Substitutions in a minibinder against an archaeal bifunctional nuclease family protein

Target sequence: MIESGNVRVNVHGVYLVKTPYGQSPVVVLADSRGRLLPVFIGIAEAASIQVALSKVKPERPGTHDLMVTVFSESSVRVEKVVVIDIKDGIYIGRLHIKVNGTEKVIDARPSDCIAIALRVDAPIFVKEEVMSRYSVTEEYFSKFYTNIENLELG

Starting binder: SLEEVIEEALERLDENPDADRDELVDIVADIHNRFGEEFADEDDEDVNEILFALQIFLKILRENDDIDPKDFIEDLKEMLEEKLEKLQ

All structures and outcomes here came from model predictions, and none from experiments.

The first mutant added D26A and A53H to the starting binder, in which neither residue had a steady contact with the target. The pair was computed to be favorable and became the incumbent, the best design so far and the parent of the next mutant. A26 made no lasting contact either, but H53, on helix 3, hydrogen-bonded to target Y140 and packed against F144. A polar ring suits such aromatic neighbors, so A53H probably supplied the gain, although it was not tested alone.

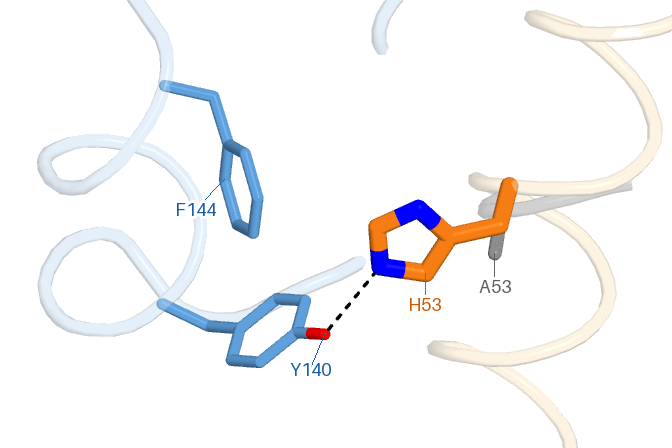
Binder A53H beside target Y140 and F144, with the old side chain gray, the new one orange and target residues blue. These views use one predicted model apiece and draw its polar contacts as dashes; the text follows the consensus of the predictions, so the two can differ.

N48Q and I67L came next. Binder N48 had hydrogen-bonded to the target backbone at S132 and S135, and I67 had rested on target Y21. The computed effect was neutral, and the incumbent stayed. L67 still met Y21, while the longer Q48 kept the S132 bond but lost the one to S135, a loss that was apparently tolerable here.

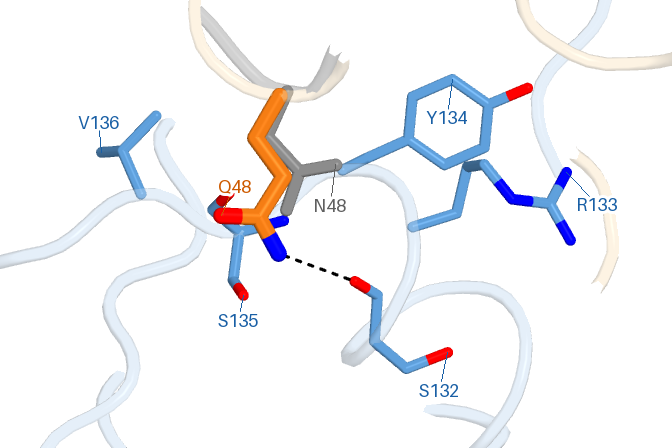
Binder N48Q with target residues S132 to V136.

On helix 4, F72L and K83R replaced a ring that grazed target Y21 and a lysine hydrogen-bonded to target Y140. This mutant was computed to be level with the incumbent and was set aside. L72 packed on Y21 and R83 kept the Y140 bond, so each probably did much the same job as its predecessor.

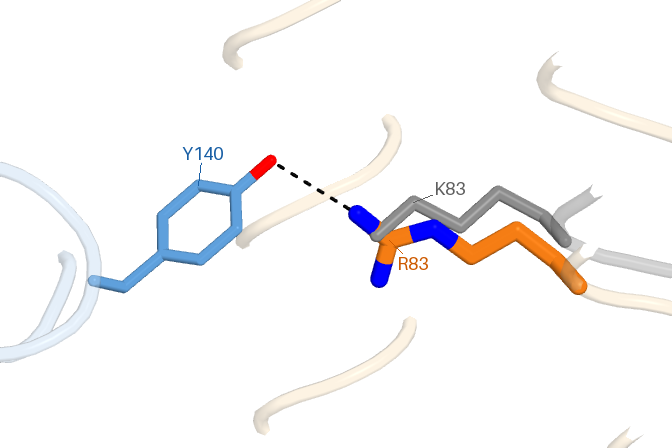
Binder K83R beside target Y140.

A40E and N48L changed a loop alanine lying against target R133 and the asparagine bonded to the target backbone. The result was computed to be strongly unfavorable. E40 formed a salt bridge with R133, but the binder shifted, L48 settled on target T137 and Y140, and binder H32 and N33 lost contacts with target I86, D88 and G89. A leucine side chain cannot hydrogen-bond, which may have removed an anchor, though A40E could also have contributed.

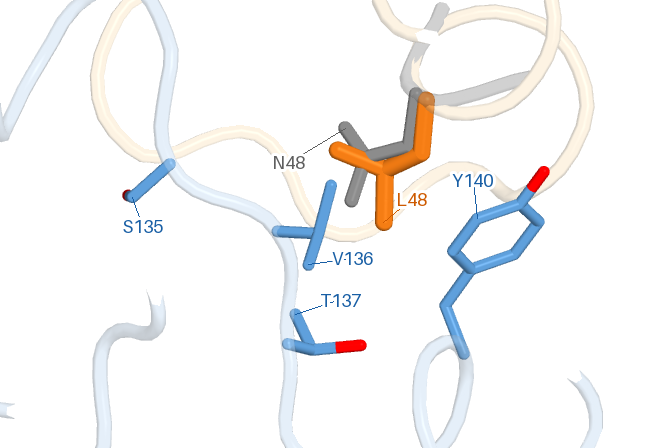
Binder N48L near target S135, V136, T137 and Y140, with the old binder laid onto the new pose.

A40F revisited the alanine beside target R133, together with F52L. Binder F52 had sat among target P38, F40, V136, Y140, F141 and F144. This combination was computed to be unfavorable. The new phenylalanine at binder position 40 made a backbone hydrogen bond to R133, while L52 no longer reached F141 or F144. Leucine probably underfilled this aromatic pocket, although enlarging A40 may have had its own cost.

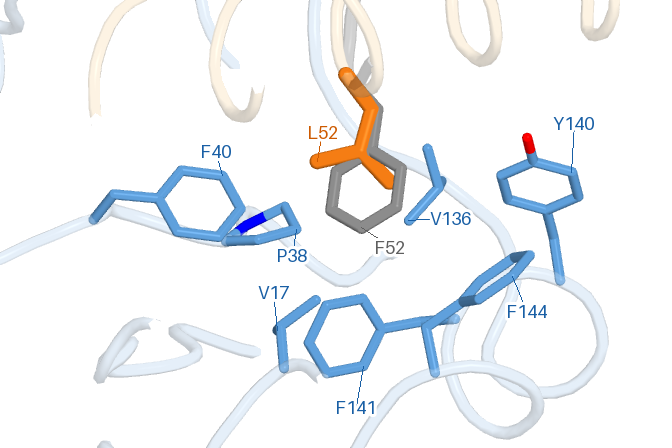
Binder F52L among target P38, F40, V136, Y140, F141 and F144.

I56G and K59H both fell on helix 3. Binder I56 had packed on target T19 and F40, and K59 had lain on F40 while bonding to the backbone of I41. Computed to be favorable, this mutant became the incumbent. H59 kept the lysine's contacts, packed on I41 and added a hydrogen bond to target S24. G56 only brushed the target, but binder H53 now reached target P20 and hydrogen-bonded to Y21. Glycine usually destabilizes a helix, yet here it may have made room for a closer fit around the histidines. The two effects were not separated.

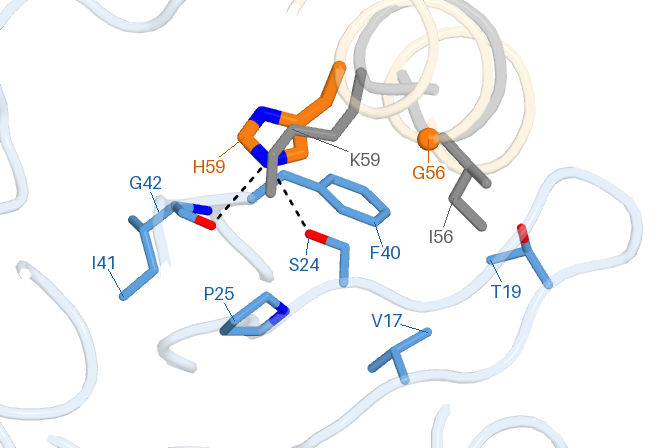
Binder K59H and I56G near target V17, T19, S24, F40 and I41.

F35Q and E45A altered a residue with no steady target contact and one that only skimmed target T137. Together they were computed to be unfavorable. Neither new side chain engaged the target, and some contacts elsewhere came and went, leaving no clear explanation. F35 may have supported the binder's own fold.

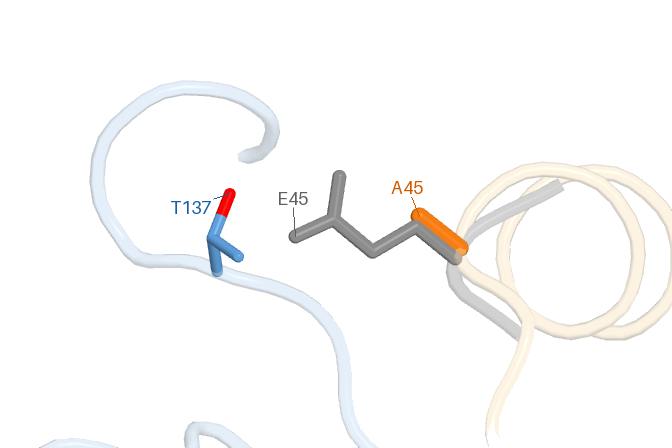
Binder E45A near target T137.

The next mutant carried Q55E and F72V. Binder Q55 had packed on target F40, I86 and Y91 and hydrogen-bonded to Y91, while F72 lay against target Y21. Little change was computed, so the incumbent remained. E55 reproduced the glutamine's contacts, plausibly because it has the same shape and can also accept a hydrogen bond, and the smaller V72 still reached Y21.

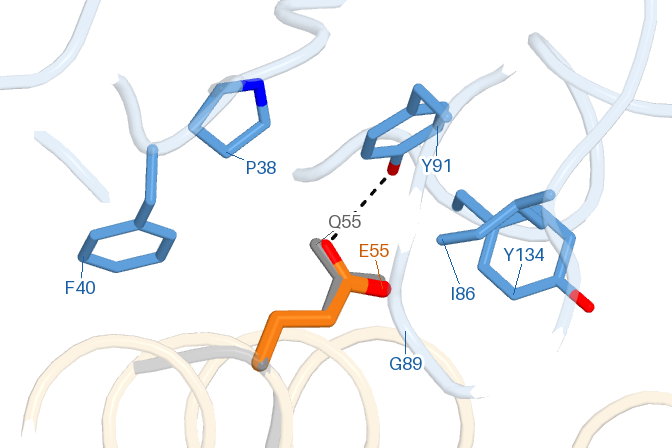
Binder Q55E among target F40, I86 and Y91.

V47D was paired with H53M. Binder V47 had no regular partner on the target, whereas H53 packed on target P20, Y21 and F144 and hydrogen-bonded to Y21 and Y140. The pair was computed to be unfavorable. D47 made no steady contact, and M53 merely grazed Y140 and F144. Like the original alanine, methionine lacked a polar ring to bridge the tyrosines, which likely mattered, though D47 could also have disturbed the helix.

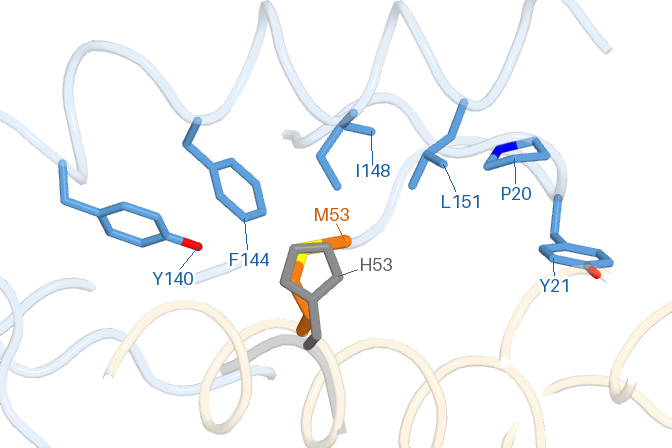
Binder H53M with target P20, Y21, Y140 and F144.

E7R on helix 1 and N64D in a loop replaced residues that had no sustained target contact. The mutant was computed to be no better or worse and was not kept. Both new residues stayed clear of the target, so their altered charges presumably mattered little.

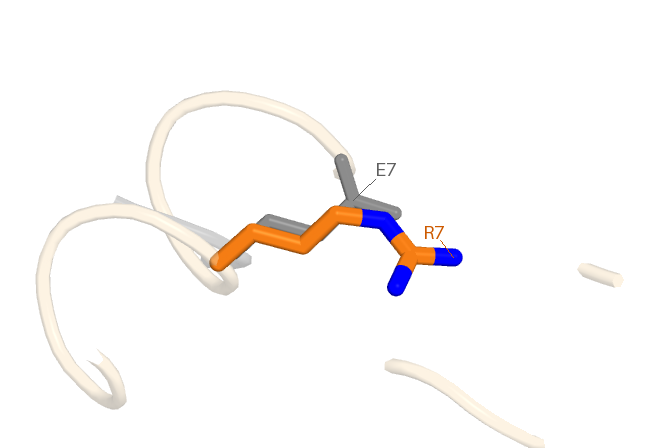
Binder E7R, with no target residue close enough to draw.

G36E and R62V followed. Binder G36 had lightly touched target R133 and Y134, and R62 had bonded to the backbone of target D88 and packed on I90. The computed outcome was strongly unfavorable. E36 gained hydrogen bonds to R133 and Y134, but V62 lost hold of the target, and binder H32, N33 and N48 lost bonds to the target backbone. Valine was probably too short and nonpolar to replace arginine, and a side chain at position 36 may also have pushed helix 2 out of place.

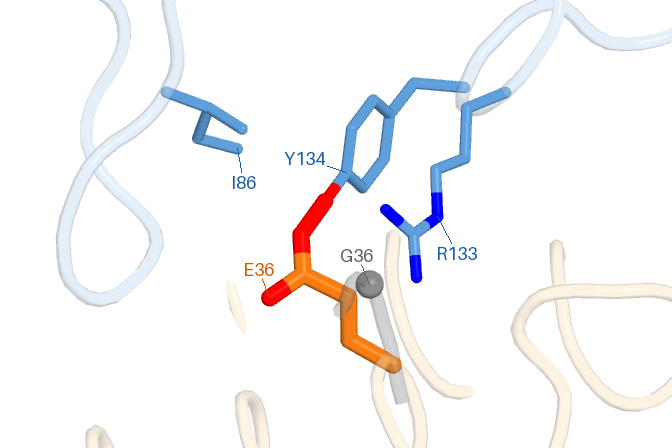
Binder G36E near target I86, R133 and Y134.

I60V shortened a side chain packed on target Y21, G22 and S24, while D71E lengthened one with no steady contact. These substitutions were computed to be neutral and were not carried forward. V60 packed on target T19 and Y21, and E71 just reached Y21, suggesting that this edge accepted small changes in size.

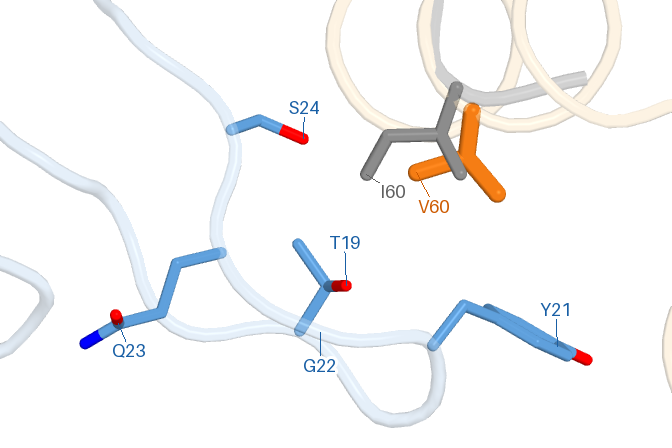
Binder I60V beside target T19, Y21, G22 and S24.

N48Q returned, now with L58K. Binder N48 had held the target backbone at S132 and S135, and L58 had made glancing contact with target D88 and G89. This mutant was computed to be strongly unfavorable. The binder moved, with Q48 bonding to target T137, K58 bonding to the G89 backbone, and binder H32 leaving I86 and G89. Because N48Q had been tolerated earlier, L58K was the likelier cause, although the partner substitution and the incumbent both differed.

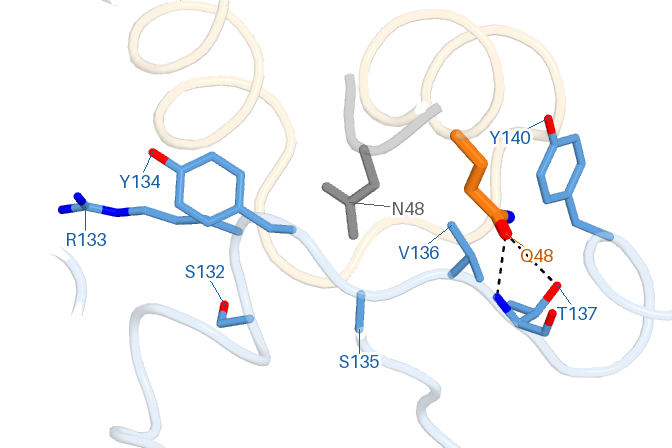
Binder N48Q with target residues S132 to T137 and Y140.

F39W enlarged a ring that grazed target R133, and Q55Y replaced the glutamine that packed on target F40, I86 and Y91 and bonded to Y91. The change was computed to be unfavorable. W39 remained peripheral. Y55 spread onto target V39 and G89 and bonded to the F40 backbone, but the Y91 bond disappeared, and binder F52 and H32 lost F40 and G89, respectively. The bulky tyrosine may have crowded its neighbors where glutamine and glutamate had fitted.

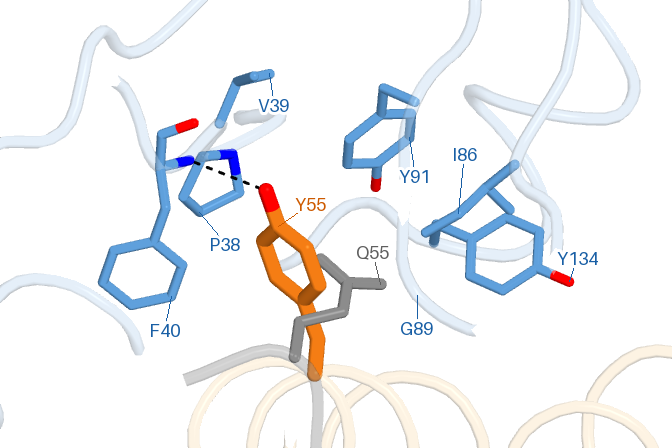
Binder Q55Y among target V39, F40, I86, G89 and Y91.

D43P and L51H changed a loop residue at the fringe of target S132 and a leucine packed on target Y134. No clear difference was computed, and the incumbent stood. P43 packed on S132 and H51 stayed on Y134, which seemed to accept a ring as readily as an aliphatic side chain.

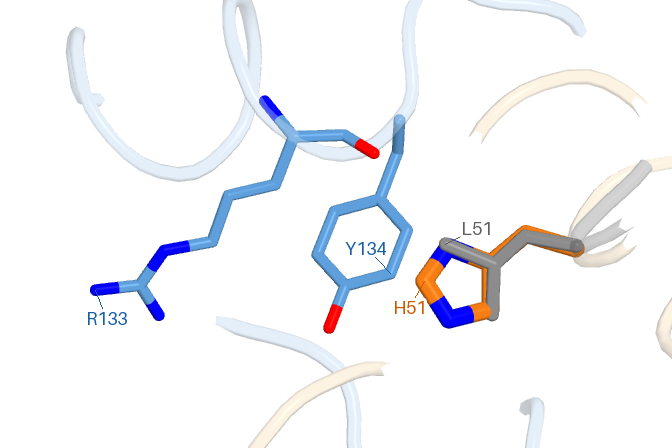
Binder L51H beside target R133 and Y134.

The best design overall carried D26A, A53H, I56G and K59H. It was computed to be favorable relative to the start, with a confidently predicted interface.

Final binder: SLEEVIEEALERLDENPDADRDELVAIVADIHNRFGEEFADEDDEDVNEILFHLQGFLHILRENDDIDPKDFIEDLKEMLEEKLEKLQ

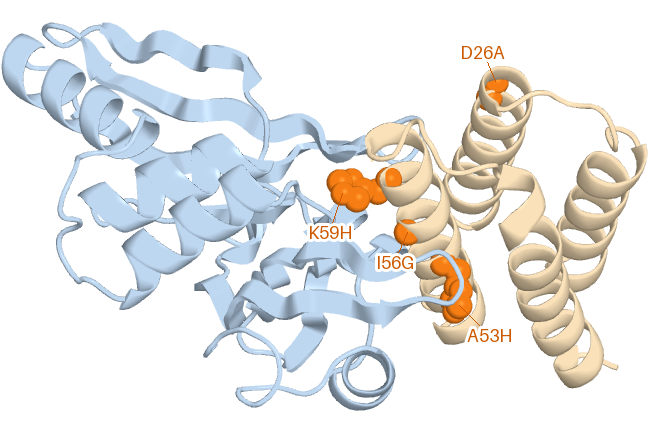
The final complex, with the target pale blue, the binder pale orange and side chains that differ from the start as orange spheres.

The predictions favored an interface centered on binder helix 3. That meant phenylalanine at 52 for the pocket lined by target F40, F141 and F144, histidine at 53 between target Y21 and Y140, and histidine at 59 against target S24 and I41, accompanied by glycine at 56. Position 55 suited glutamine or glutamate facing target Y91. On the flanks, the better designs kept binder N48 bonded to the target backbone at S132 and S135, and binder H32, N33 and R62 holding the target's D88–G89 loop. Binder positions 51, 60, 67, 72 and 83 tolerated the replacements tried.

The predictions argued against leucine at binder positions 48 or 52, methionine at 53, tyrosine at 55, lysine at 58, valine at 62, larger residues at 36 or 40, and F35Q with E45A, although each was judged only as part of a pair. New salt bridges or hydrogen bonds did not improve predicted binding when the existing bonds to the target backbone were lost with them.